Client: An arginine on a helix, next to a loop leucine, stands out at this site on a DUF952 domain-containing protein from Xanthomonadales.

The target is MITSSGPRPAHIFHFADATQWAEQRLCGEYAPPGWEREGFIHCATAEQIPGVAQRHLQGRTNLLRLTLAAADLGDCLRYDWSEASGDWYPHVYSPIPVSAVCAAEIFLPEQGSVA

The starting minibinder is QDEERAERLAKEFLRLQYREVYGKDMSDDKIDKIVDDLLEEAKKGLSGDYREIAKEFEEMIDKIEDEPARKFFKAILAVYFVLLDFLELRLRNQ

Predicted complex (target, then binder):
């Protein structure tokens, strides 16, 4: 199945609760609570972030944007079609190893929209 | 310049977390001191074992009986890791 028409980016992003990240980081891998219900972790490309922030992150004050090295996710990284958004989104089908996290940065959606 | 931006974001993040937990604003002087202390601790973590520093923070937080305070101090720990990662990246890029 063709997942996208362009080359896959080297980095993708996940928006984590800061407290959950801090706690799980010490254990070596991270997954948001309840991720098992879907079986994957939601991520976004850089170009997809503004839409994700607008639709899903507004009002959130507790977020870190995690930068993930796609190469370190291997076969667990897949791009799946989102009917709601009309685009292909990166999903990670396992807990994210902390070694794949290149950066963890405070993300404030309201300030991003003002800037 | 980049350190100033990291500090400003850390301060704004903690200010928002305090407001979410307590419904009021923490004084700017208190926020400034917390972030200054966290930056100093993160610098120590670069030369030492940051896992031991993180364990000390976690042990202190676990002893807090007041749930709102416990939540706020967990946000402080998260900022500690953000600052540690920021400083580590700067050293690797020199």
């Amino acid at each position: 199945m063709i997942t996208s028409s362009g080359p896959r980016p080297a980095h993708i992003f996940h928006f984590a609760d800061a407290t959950q990240w801090a706690e799980q980081r010490l254990c070596g891998e991270y997954a948001p609570p309840g991720w098992e219900r879907e079986g994957f972790i939601h991520c976004a490309t850089a170009e997809q972030i503004p839409g994700v922030a607008q639709r899903h992150l507004q009002g959130r004050t507790n977020l870190l944007r995690l930068t993930l090295a796609a190469a370190d996710l291997g076969d667990c990284l897949r791009y799946d079609w989102s009917e709601a958004s009309g685009d292909w989104y990166p999903h990670v089908y396992s807990p994210i190893p902390v070694s794949a996290v290149c950066a963890a940065e405070i993300f404030l959606p309201e300030q991003g929209s003002v800037a | 310049q980049d350190e100033e931006r990291a500090e400003r974001l850390a301060k704004e993040f903690l200010r928002l977390q305090y407001r979410e937990v307590y419904g009021k604003d923490m004084s700017d002087d208190k926020i400034d001191k917390i972030v200054d202390d966290l930056l100093e601790e993160a610098k120590k973590g670069l030369s030492g074992d940051y896992r031991e520093i993180a364990k000390e923070f976690e042990e202190m937080i676990d002893k807090i009986e007041d749930e709102p305070a416990r939540k706020f101090f967990k946000a402080i720990l998260a900022v500690y890791f953000v600052l540690l990662d920021f400083l580590e990246l700067r050293l690797r890029n020199q």

How do they meet?

Consultant: The structures are computational predictions, and the binding outcomes are computed from them, not measured. That arginine, the target's R25, forms a salt bridge with the binder's D85. Binder helix 1 lies along the target's T61, N62, I106 and L108, helix 3 meets L26, and helix 4 covers the target helix running through A18 and R25.

Client: What does L9M+F13I do to the binder?

Consultant: It ranks far lower, with no reliable docking. In helix 1, L9 only grazes the target's I106 and L108, while F13 nestles against A18, N62 and I106. Losing the ring may be responsible, but the pair cannot separate the effects.

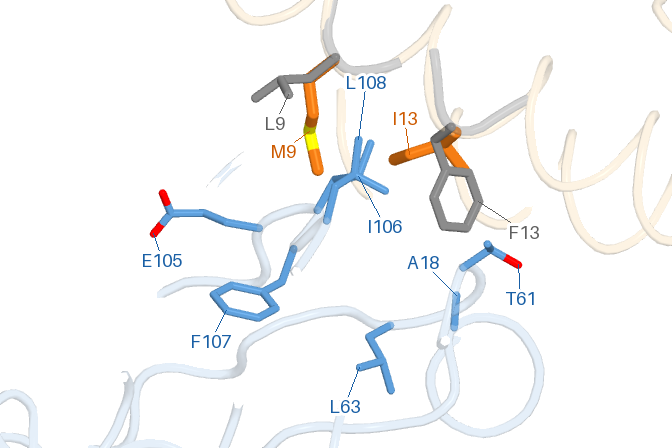
L9M+F13I overlaid on the earlier pose near target A18, I106 and L108, with old side chains gray, new ones orange and target residues blue. In every panel, a dashed line is a polar contact in that particular model; a bond that most other predictions lack is treated as absent in the text.

Client: And F13P+E58M?

Consultant: The modelled interaction gets much weaker, again without a dependable pose. Proline removes the ring and may distort helix 1, which obscures any effect of replacing E58, a helix 3 residue resting on the target's L26.

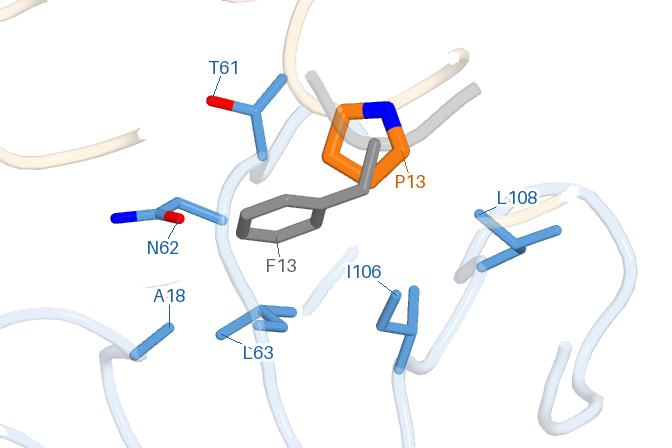
F13P near target A18, N62 and I106.

Client: How about L9G?

Consultant: It comes out behind in the prediction. Glycine, like leucine, only skims the target, now at I106 and A115. The cost may lie in its poor support for a helix.

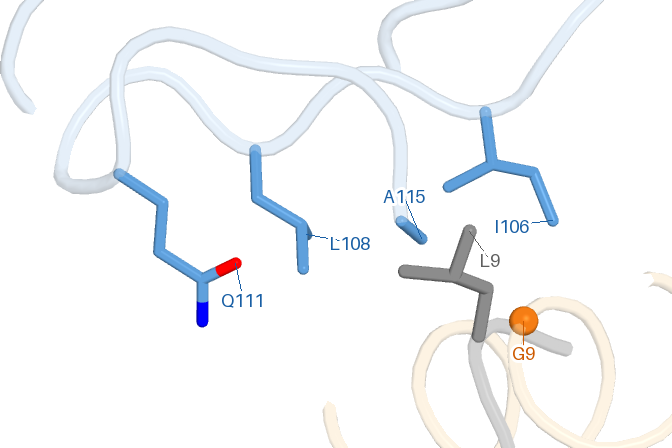
L9G near target I106, L108 and A115.

Client: What happens with E58L?

Consultant: Predicted affinity is much higher, making this variant the incumbent. Where glutamate lay against the target's L26, leucine lies against E23. Removing a negative charge near that acid plausibly helps. The binder's K55 also settles onto L26, although its R51 loses a hydrogen bond to the L26 backbone and its D62 nears the like-charged E23.

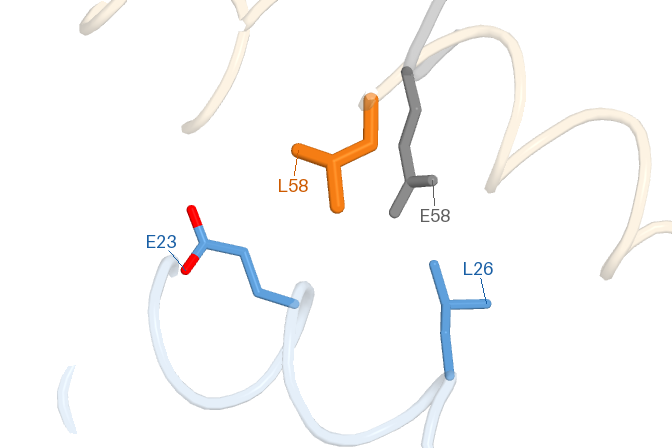
E58L beside target E23 and L26.

Client: What about A54V+D85L?

Consultant: That ranks far below the incumbent, and its placement is uncertain. Valine may crowd the target's L26, which A54 touches from helix 3, and leucine in helix 4 cannot keep the salt bridge to R25. Either could be at fault.

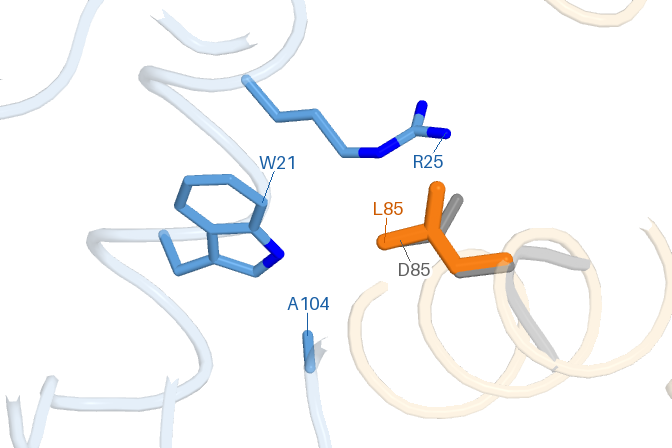
D85L overlaid on the earlier pose near target W21, R25 and A104.

Client: And F13L?

Consultant: It is predicted to weaken binding sharply. Leucine keeps the target's I106 but loses A18 and N62, and the binder's Q17 loses its hydrogen bond to the T61 backbone. Apparently a smaller hydrophobic group cannot span this patch.

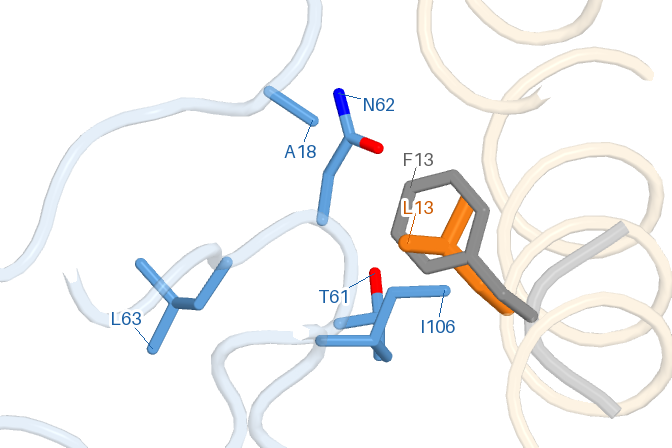
F13L near target A18, N62 and I106.

Client: What of K55R?

Consultant: The ranking hardly moves, so the incumbent stays. Arginine keeps the positive charge in helix 3 but only brushes the target's L26, where lysine sat closer.

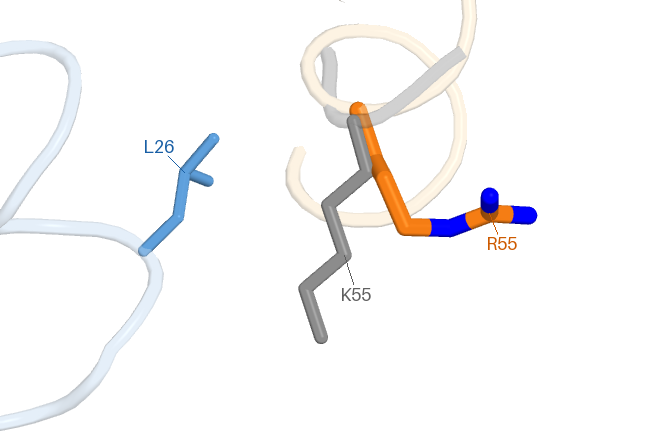
K55R beside target L26.

Client: How does F13M+E88R fare?

Consultant: The modelled interaction gets weaker. Methionine reaches the target's N62 and I106 but misses A18. In helix 4, E88 has no lasting partner, whereas arginine brings positive charge near the target's R25. Both changes could contribute.

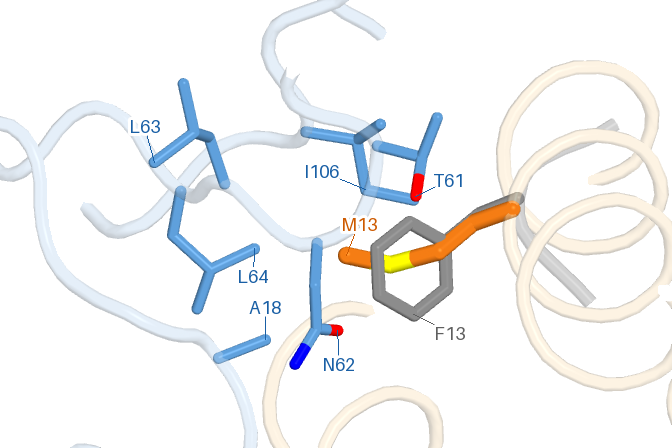
F13M near target A18, N62 and I106.

Client: And K74L?

Consultant: It comes out ahead in the prediction and becomes the incumbent. This helix 4 lysine rests on the target's T19 and forms a salt bridge with E23. Leucine lies against both, while the binder's L58 and D62 lose their contacts with E23. A snug nonpolar fit seems worth more here than the charge pair.

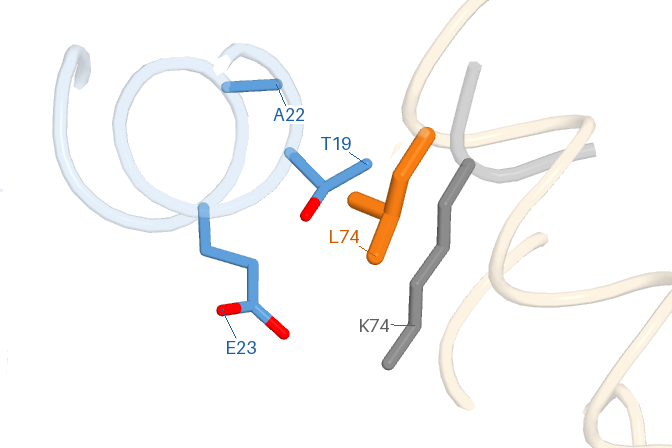
K74L near target T19, A22 and E23.

Client: What does F13L do on this background?

Consultant: Predicted affinity is far lower. Leucine touches the target's N62 and I106, but A18 is lost, as is the bond from the binder's Q17 to the T61 backbone. The binder's L9 closes onto I106 and L108, apparently without making up for the ring.

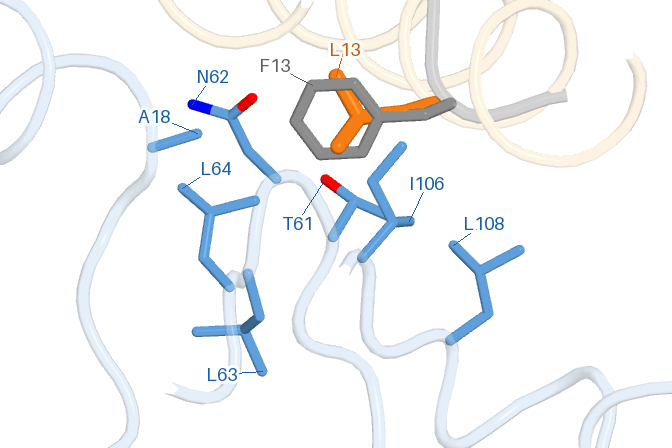
F13L amid target A18, N62, I106 and L108.

Client: How about Q17E?

Consultant: It ranks about level and is not kept. In helix 1, glutamate still touches the target's N62 and hydrogen-bonds to T61, though no longer to its backbone. The binder's F13 gains contact with L64. That backbone bond therefore looks dispensable.

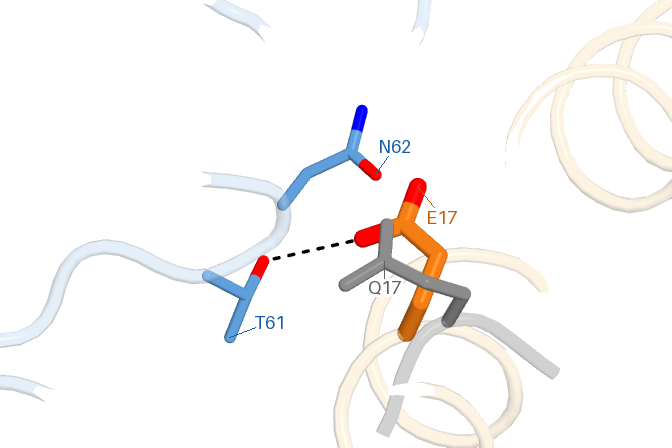
Q17E beside target T61 and N62.

Client: And K55R+A75S?

Consultant: The pair is predicted to strengthen binding, and both carry forward. Before and after, position 55 only brushes the target's L26, and position 75 in helix 4 only brushes T19. The binder's D85 even loses its salt bridge to R25, so the contacts leave the gain unexplained. K55R alone is neutral on an earlier background, but A75S is never tested separately.

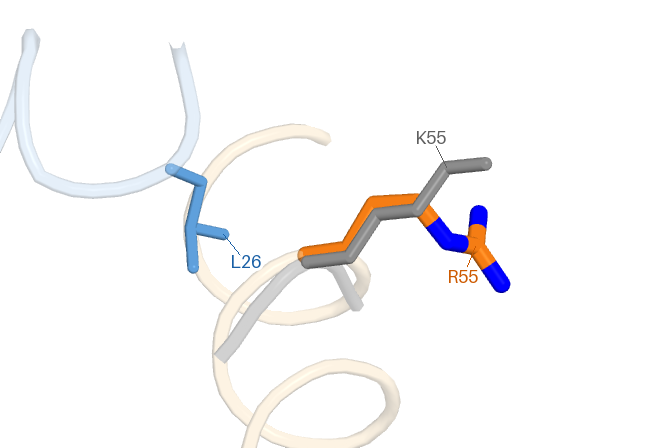
K55R beside target L26.

Client: What comes of F81I?

Consultant: It falls far behind in the prediction. From helix 4, F81 covers the target's A22, R25 and L26. Isoleucine loses L26, and the binder's D85 loses its hold on A103 and A104. New contacts from the binder's L9, R55 and L58 do not compensate, suggesting that the ring's breadth matters.

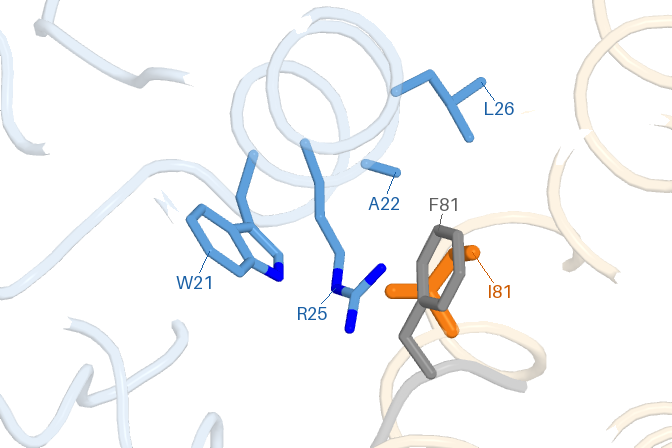
F81I near target A22, R25 and L26.

Client: And F13K?

Consultant: The modelled interaction gets far weaker. Lysine hydrogen-bonds to the target's N62 and touches I106, but misses A18, while the binder's L16 and Q17 loosen from T61. A flexible, charged chain seems a poor substitute for the ring.

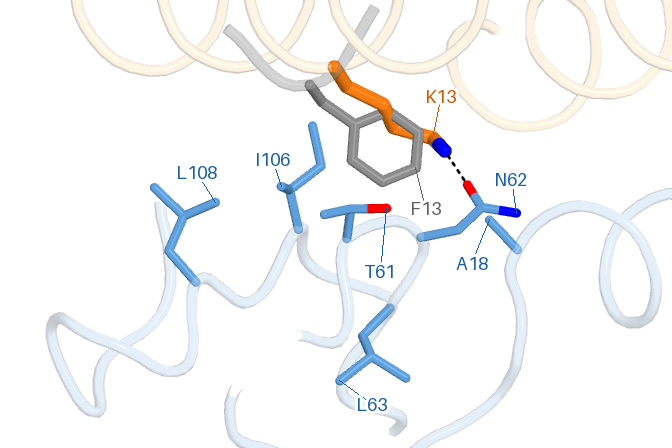
F13K near target A18, T61, N62 and I106.

Client: What about L74I?

Consultant: It ranks lower. Isoleucine meets the same target residues, T19 and E23, so its branching near the backbone may fit them, or the helix, less well. The binder's D85 also trades A103 and A104 for the R25 salt bridge.

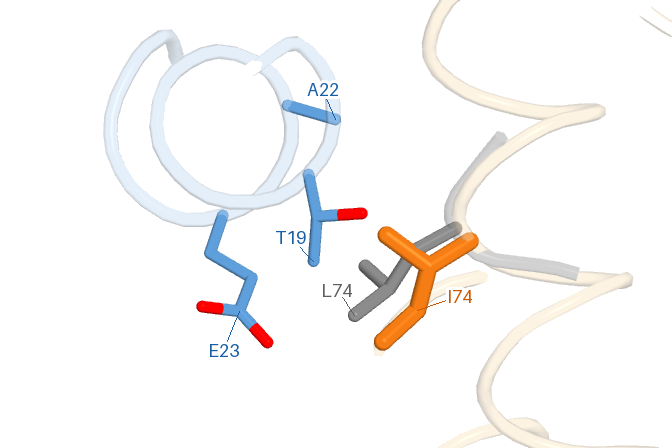
L74I near target T19, A22 and E23.

Client: And L58W+S75T?

Consultant: Predicted affinity is essentially unchanged, and the incumbent stands. Leucine by now only grazes the target's A22 and L26, and tryptophan grazes A22 and E23. Threonine, like serine, just skims T19. The extra bulk seems to find little to grip.

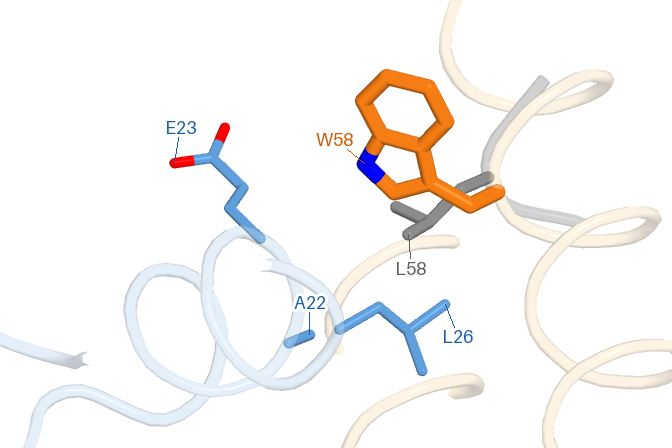
L58W near target A22, E23 and L26.

Client: Which design is best overall?

Consultant: The one carrying K55R+E58L+K74L+A75S, which ranks far above the start and has a confidently predicted interface.

Its sequence is QDEERAERLAKEFLRLQYREVYGKDMSDDKIDKIVDDLLEEAKKGLSGDYREIAREFLEMIDKIEDEPARKFFLSILAVYFVLLDFLELRLRNQ

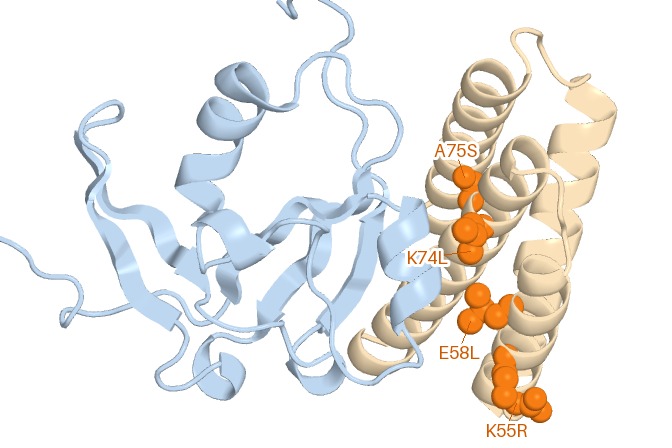
The final complex, with the target pale blue, the binder pale orange and side chains that differ from the start as orange spheres.

Client: So what does this target want from a binder?

Consultant: The predictions favor aromatic anchors: F13 against the target's A18, N62 and I106, and F81 across A22, R25 and L26. They prefer leucine at binder position 74, over T19 and E23, and a nonpolar residue in place of the acid at 58, where more bulk brings no evident gain.

Around these, the binder's A78 and V82 supply nonpolar contact, Q17 and E20 hydrogen-bond to the target's T61, and Y50 bonds to R25. D85 bonds to the A104 backbone, and its salt bridge appears optional. Position 17 also accepts glutamate, and R55 with S75 is favored as a pair.

The predictions argue against replacing either ring with a nonaromatic side chain, against glycine at 9, and against isoleucine or lysine at 74. Proline at 13, valine at 54, leucine at 85 and arginine at 88 are suspect too, though each appears only alongside another substitution.